Target, a DUF1311 domain-containing protein from Alphaproteobacteria: MIRKILAAALVAAPLSATSVLADADLGKEDSCKYQGQVMSAVQQARLDRVPQAQVEDTIRATSPDWPANFSNAIPQLTAHVYQMKRRDLKQYDLGEVFEAQCLENWEQIQTMKKNLADN

Starting binder, a nanobody (VHH) of 114 residues: QVQLVETGGGLVQPGGSLRLSCTASGFPLSIFINTWYRQAPGKQRELVAVIMPVSGETNYTDSVRGRFTISRDNTKNMVYLQMNSLKPEDTAVYYCNVLSSDSWGQGTQVTVSS

Structure prediction before any mutation:
Amino acid sequence: MIRKILAAALVAAPLSATSVLADADLGKEDSCKYQGQVMSAVQQARLDRVPQAQVEDTIRATSPDWPANFSNAIPQLTAHVYQMKRRDLKQYDLGEVFEAQCLENWEQIQTMKKNLADN
Amino acid sequence: QVQLVETGGGLVQPGGSLRLSCTASGFPLSIFINTWYRQAPGKQRELVAVIMPVSGETNYTDSVRGRFTISRDNTKNMVYLQMNSLKPEDTAVYYCNVLSSDSWGQGTQVTVSS
Repeated sequence: MIRKILAAALVAAPLSATSVLADADLGKEDSCKYQGQVMSAVQQARLDRVPQAQVEDTIRATSPDWPANFSNAIPQLTAHVYQMKRRDLKQYDLGEVFEAQCLENWEQIQTMKKNLADN
Repeated sequence: QVQLVETGGGLVQPGGSLRLSCTASGFPLSIFINTWYRQAPGKQRELVAVIMPVSGETNYTDSVRGRFTISRDNTKNMVYLQMNSLKPEDTAVYYCNVLSSDSWGQGTQVTVSS
């Protein structure tokens, strides 16, 4: 499934209102969307057989649309994804799984992050 | 369809320990949020413990914090609940879960009695 998503999606980058909100608190839907997108990029790198050590640089070089701090998760996600069985990578859309879990469990995830962060 | 299998329950004296296990057929547990719930007779199912995919960050309901430990072994595709210092109020059927409430197994009975 490969030719549907040509570079045409980048032709009309809607940079208008979002630049002011780039440093604001992200809401649930945007945060979960971006987490899914980061995981999807890592999964695609593995399916494309990008060497594990090059995954972060490869993804950052695409200038992704998500806020830059979301890229900080790439090394940990890469270590995990590159240990998965290739069969599982072909059966599951990991980006979709991560976004859905984030949305369904948002309050629990936020509570856990607060409890684990600096008391 | 996802099938979850809980094992390791049993009868134990107060102060004892048990280790519950959860595994799934046909999908990797490591990419999902994994949870343990419990349901005592006549009560609603309640969250006990959670472990995040990848990072392995954990959290617990207050009544078990410090006594129970959730963990994951990705190579065996297993999630565990180590239960120490068990009390009679921990008596329940314990369930593991992933992603959605539709993915419930049969559970495993834990009975703590004097």

The site is a mostly helical surface of the target. The binder's CDR1 lies across a stretch that includes the target's H80, M84, Y92, L94 and Q101, while CDR2 reaches from the target's Q76 and L77 over to I109 and M112. Residues are numbered sequentially along each chain, not by an antibody scheme. Every structure and outcome here comes from computer prediction, and none from an assay. Each design makes one swap in the current lead, the best binder up to that point.

## I33V in CDR1

What does I33V do to the starting binder? The design underperforms in silico, so the starting sequence remains the current lead.

The binder's I33 rests against the target's Q101 and N105, and its backbone forms a hydrogen bond with Q101. With valine, the prediction cannot place the binder reliably. Valine keeps the branched shape but is a carbon shorter, which suggests that isoleucine's extra reach helps seat this part of the loop.

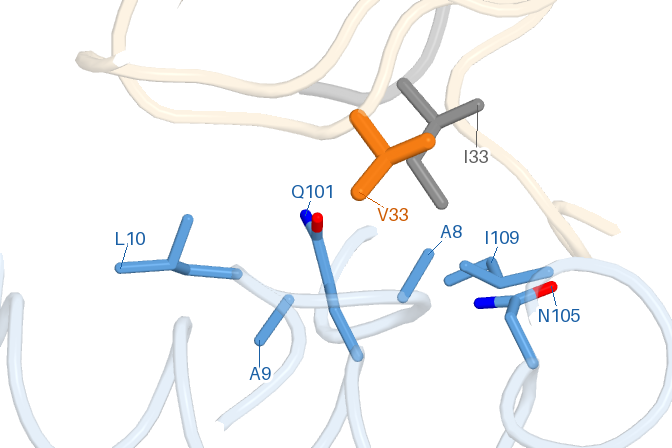
I33V near the target's Q101, N105 and I109, with the old side chain in gray, the new one in orange and target residues in blue. Only one of the repeated predictions is pictured each time, with dashes for its possible hydrogen bonds; the text counts only contacts that most of the models share.

## L99Y in CDR3

How does the binder fare with L99Y? It outperforms the starting sequence in silico and becomes the current lead.

Leucine only grazes the target's Q101. Tyrosine lies against both Q101 and E104 and makes a hydrogen bond to E104, while the binder's F32 gains contact with the target's Y92. A broad ring tipped with a hydroxyl probably suits this polar stretch of helix, since it can both cover long side chains and pair with their ends.

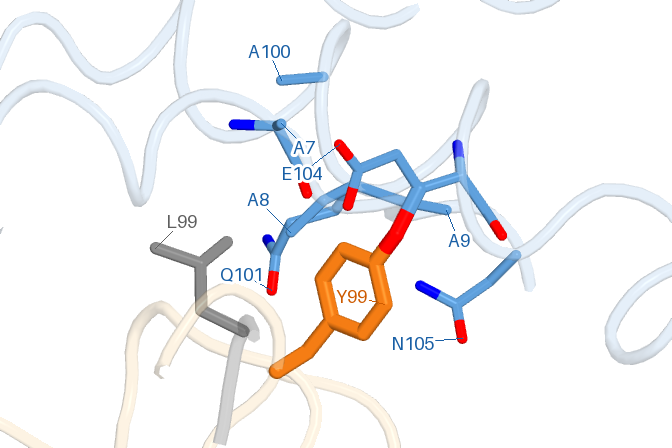
L99Y beside the target's A100, Q101, E104 and N105, with the old binder laid onto the new pose.

## F27G in CDR1

What follows when F27G removes an aromatic ring? In silico, this design outperforms the current lead and takes its place, with Y99 carried along.

In the design it replaces, F27 only brushes the target's Y92, and glycine does no more. The difference appears next door, where the backbone of the binder's G26 recovers a hydrogen bond to Y92 that the starting design also has. The ring seems to contribute little, and glycine's flexibility may let the loop settle more comfortably.

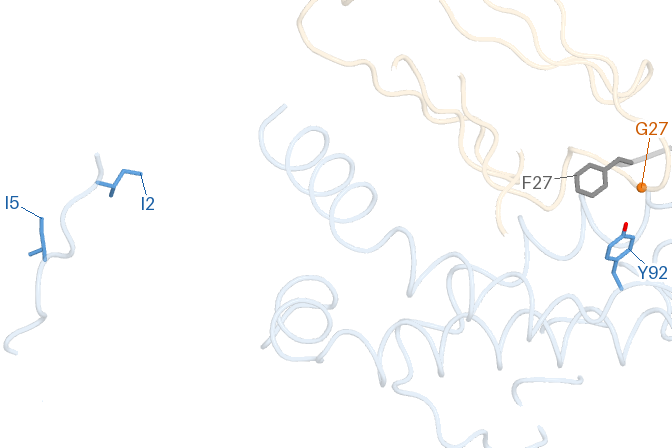
F27G shown with the target's Y92, I2 and I5.

## P28I in CDR1

Can P28I stand in for the loop's proline? The swap underperforms in silico and is dropped.

The binder's P28 sits against the target's D88 and Y92. Isoleucine keeps both partners and adds a backbone hydrogen bond to Y92. However, the binder shifts, losing the hydrogen bonds from its G26 to Y92 and from its S30 to the target's H80. Proline's rigid ring may hold the loop in a shape that serves its neighbors, a benefit that the new local bond does not replace.

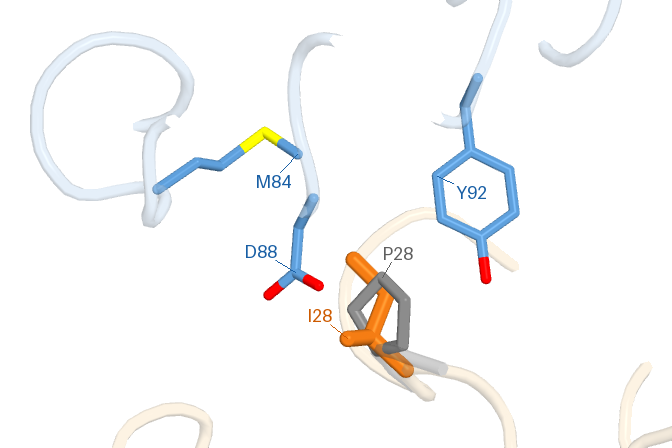
P28I among the target's M84, D88 and Y92, with the old binder laid onto the new pose.

## P28Y in CDR1

And what about P28Y at the same spot? This one underperforms by a wide margin in silico, and proline stays.

Tyrosine leaves D88 and Y92 for the target's H80, Q83 and M84, and the binder moves. Its I31 trades the target's Y92 and L94 for M39 and F98, its V54 picks up A73, and its G26 loses the hydrogen bond to Y92. The large ring apparently cannot occupy proline's place, and the new contacts do not make up for pulling CDR1 away from Y92.

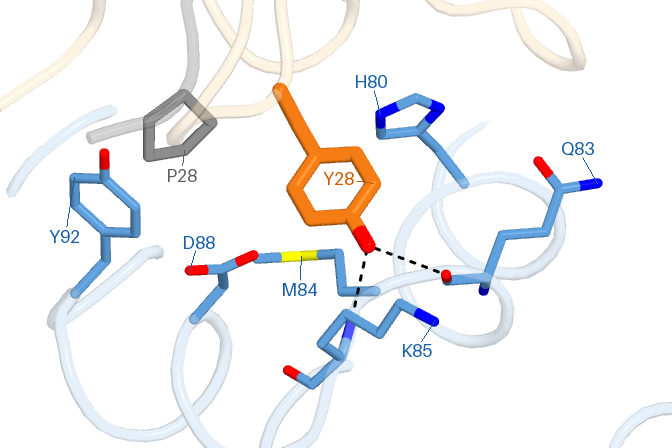
P28Y with the target's H80, Q83, M84, D88 and Y92.

## T58W in CDR2

What comes of placing a large ring at the edge of the site with T58W? The design heavily underperforms the current lead in silico and is set aside.

The binder's T58 makes only glancing contact with the target's M112, and tryptophan finds no consistent partner at all. So small a loss of contact does not explain the size of the drop. One possibility is that threonine, which favors extended strands, supports the shape of CDR2.

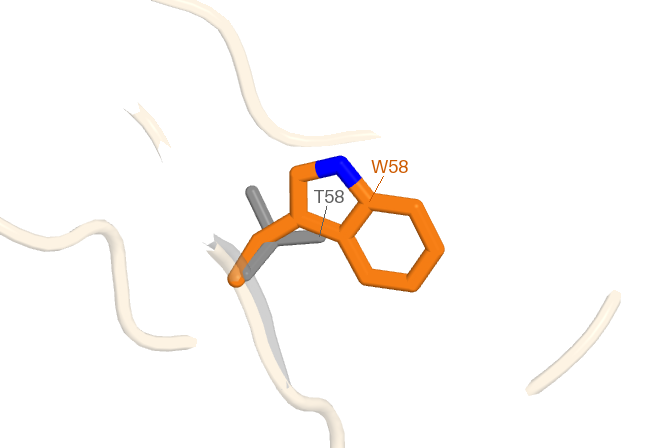
T58W with the old binder laid onto the new pose and no target residue close enough to be drawn.

## G27L in CDR1

How does G27L, which restores a side chain at this position, compare? It underperforms in silico, so the current lead keeps its glycine.

Leucine makes real contact with the target's Y92, where glycine hardly reaches it, so the contacts alone do not account for the result. Glycine has now done better than both phenylalanine and leucine. That pattern suggests that backbone freedom or lack of bulk is worth more here than added hydrophobic surface.

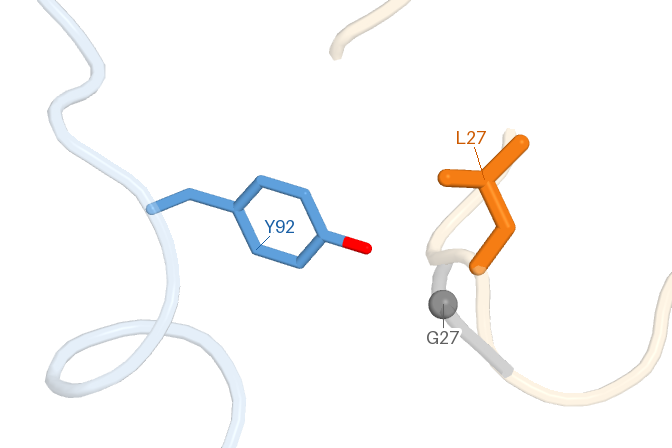
G27L next to the target's Y92.

## I31Y in CDR1

Is there room for I31Y in the middle of the loop? In silico the design underperforms severely, and isoleucine is retained.

The binder's I31 nestles among the target's M84, Y92 and L94, with its backbone hydrogen-bonded to Q101. The tyrosine variant has no dependable predicted placement. A long, rigid ring with a polar tip is probably a poor match for this largely hydrophobic hollow.

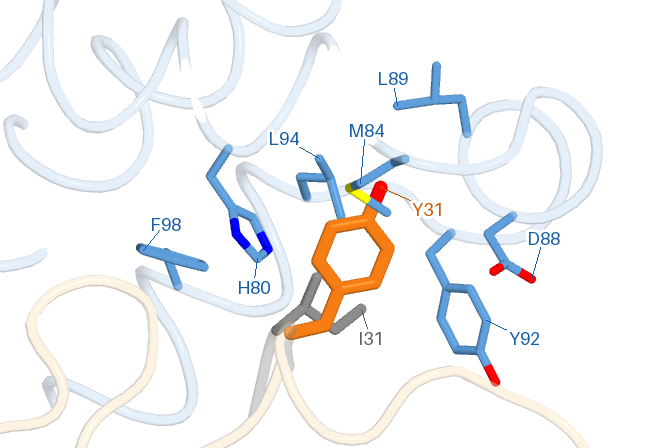
I31Y among the target's H80, M84, Y92, L94 and F98, with the variant laid onto the earlier design's pose.

## I31M in CDR1

Does the flexible side chain of I31M behave differently? It too falls far behind, underperforming the current lead in silico, and is not kept.

Again the binder's position becomes uncertain, so nothing can be said to replace isoleucine's contacts with the target's M84, Y92 and L94. Methionine is hydrophobic and similar in volume, but longer and unbranched. Greasiness alone therefore seems insufficient, and the hollow appears to select for shape.

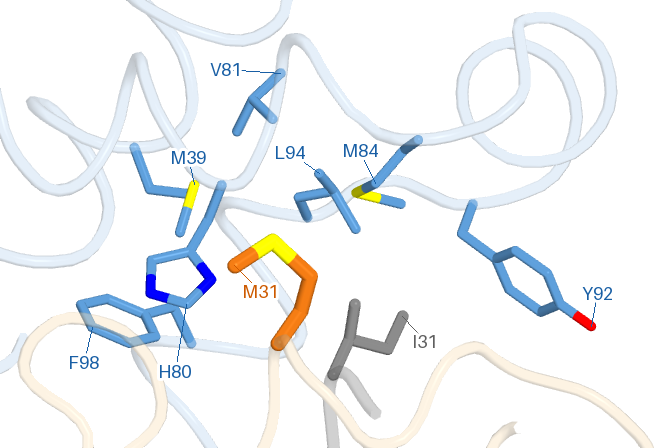
I31M surrounded by the target's M39, M84, Y92, L94 and F98.

## I31V in CDR1

What if I31V keeps the branch and trims a carbon? The design underperforms sharply in silico, leaving the current lead unchanged.

Valine preserves the backbone hydrogen bond to the target's Q101 and still meets M84, but it no longer reaches Y92 or L94. With a larger, an unbranched and a smaller replacement all faring badly, the likeliest reading is that this position needs both the length and the branching of isoleucine.

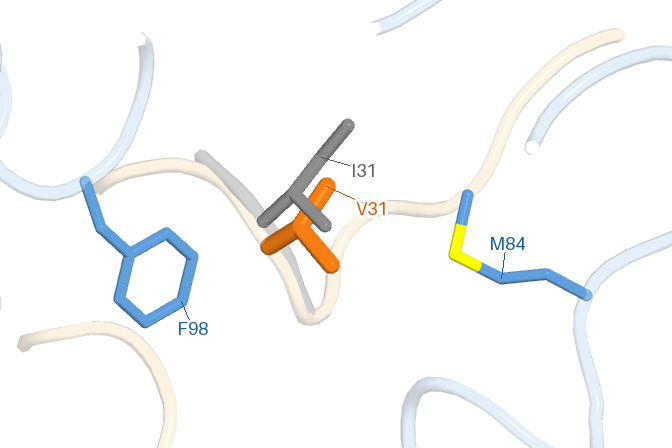
I31V near the target's M84 and F98, with the old binder laid onto the new pose.

## S55D in CDR2

Does the negative charge of S55D matter? The design roughly matches the current lead in silico, and serine stays.

Serine and aspartate alike only skim the target's Q76. The position probably faces mostly solvent, where a charge is easily accommodated but has little to pair with.

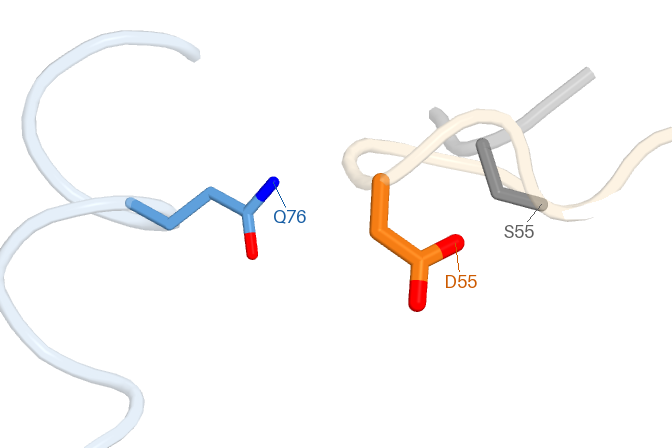
S55D beside the target's Q76.

## N59L in CDR2

What happens when N59L exchanges an amide for a hydrocarbon? The new design outperforms the current lead in silico and succeeds it, adding L59 to G27 and Y99.

Asparagine touches the target's M112, whereas leucine lies against both M112 and K113. The binder's framework also joins in, with L47 meeting M112 and R65 meeting the target's L116. Leucine is close to asparagine in size and likely a better partner for methionine and the hydrocarbon stem of lysine, helping this flank close onto the helix.

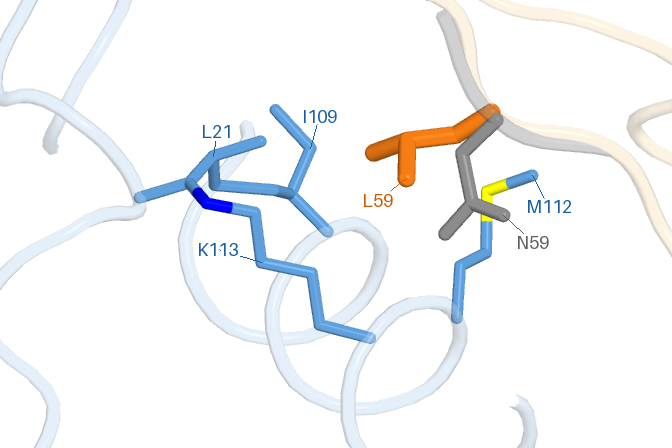
N59L with the target's L21, I109, M112 and K113, the old binder laid onto the new pose.

## S30L in CDR1

Would the same kind of change, S30L, suit CDR1? Here the design underperforms badly in silico and is discarded.

The binder's S30 forms a hydrogen bond with the target's H80. With leucine, the prediction does not settle on a trustworthy arrangement of the complex. The swap removes a hydroxyl and adds bulk at once, so this design alone cannot tell a lost bond from crowding.

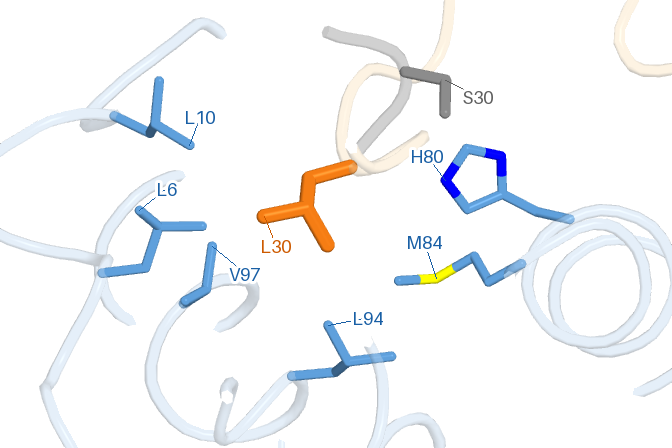
S30L near the target's H80, M84, L94 and V97.

## P28H in CDR1

How does a polar ring do in proline's place, with P28H? It underperforms the current lead in silico, and P28 is kept.

Histidine stays against the target's D88 and forms a hydrogen bond with it, but gives up Y92. Isoleucine, tyrosine and histidine each weaken some link between the loop and Y92. This supports the inference that compact, rigid proline keeps CDR1 aligned on that residue.

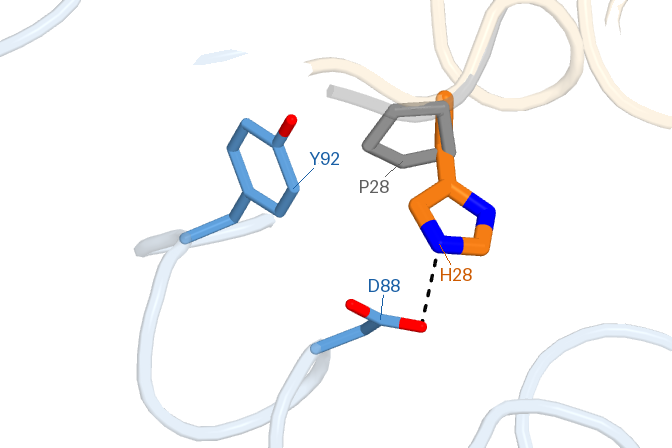
P28H beside the target's D88 and Y92, with the old binder laid onto the new pose.

## M52Y in CDR2

What is the effect of M52Y? In silico it underperforms by a large margin, so methionine remains.

Both side chains contact the target's I109, but with tyrosine the binder changes position. Its V54 gains the target's F98, while its S30 loses the bond to H80, its V50 leaves M112 and its R65 leaves L116. Methionine can bend to fit, whereas a stiff ring may lever the binder away from contacts on both sides.

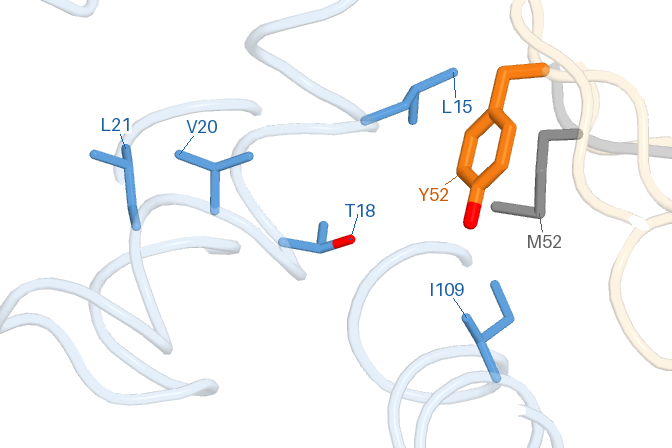
M52Y with the target's I109, V20 and L21.

## S30G in CDR1

What does the binder do when S30G removes the side chain altogether? It performs about level with the current lead in silico, and the swap is not adopted.

Glycine makes only faint contact with the target's H80. Serine's hydrogen bond is gone, as is the one from the binder's G26 to the target's Y92. Neither bond appears essential by itself, so the trouble with leucine at position 30 more likely comes from its bulk.

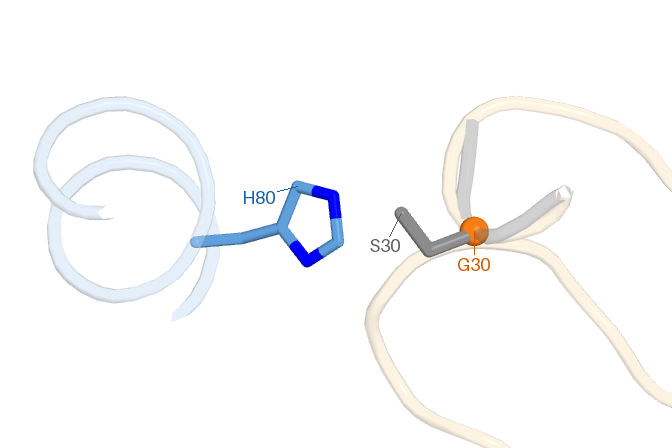
S30G next to the target's H80.

## The resulting binder

The best design overall carries F27G+N59L+L99Y. It far outperforms the starting binder in silico, and its interface is predicted with confidence.

Its sequence: QVQLVETGGGLVQPGGSLRLSCTASGGPLSIFINTWYRQAPGKQRELVAVIMPVSGETLYTDSVRGRFTISRDNTKNMVYLQMNSLKPEDTAVYYCNVYSSDSWGQGTQVTVSS

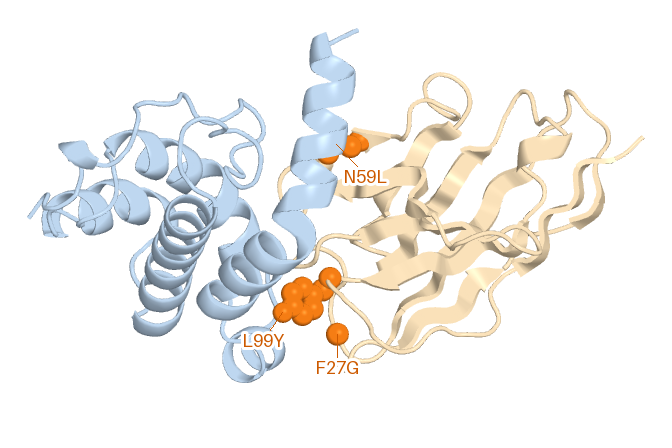
The whole final complex, with the target in pale blue, the binder in pale orange and the side chains that differ from the start as orange spheres.

## What the target asks of a binder

The predictions favor a closely fitted CDR1. The binder's I31 fills the hollow formed by the target's M84, Y92 and L94, while the backbones of I31 and I33 bond to the target's Q101. Both positions prefer isoleucine to the alternatives tried. Around them, the binder does best with glycine at 27, proline at 28 and a small residue at 30.

In CDR2, the predictions favor flexible methionine at 52 against the target's I109 and hydrophobic leucine at 59 against M112 and K113, with the binder's L47, V50 and R65 extending that flank. Position 55 accepts serine or aspartate. In CDR3, tyrosine is favored at 99. In the final model it lies against the target's A100 and Q101 without the earlier bond to E104, so its broad ring may matter more than that bond.

The changes to avoid are aromatic rings at binder positions 28, 31, 52 and 58, bulk at 27 and 30, and shortening either isoleucine. A new contact or hydrogen bond at the swapped residue does not ensure better predicted binding, especially when it displaces the rest of the interface.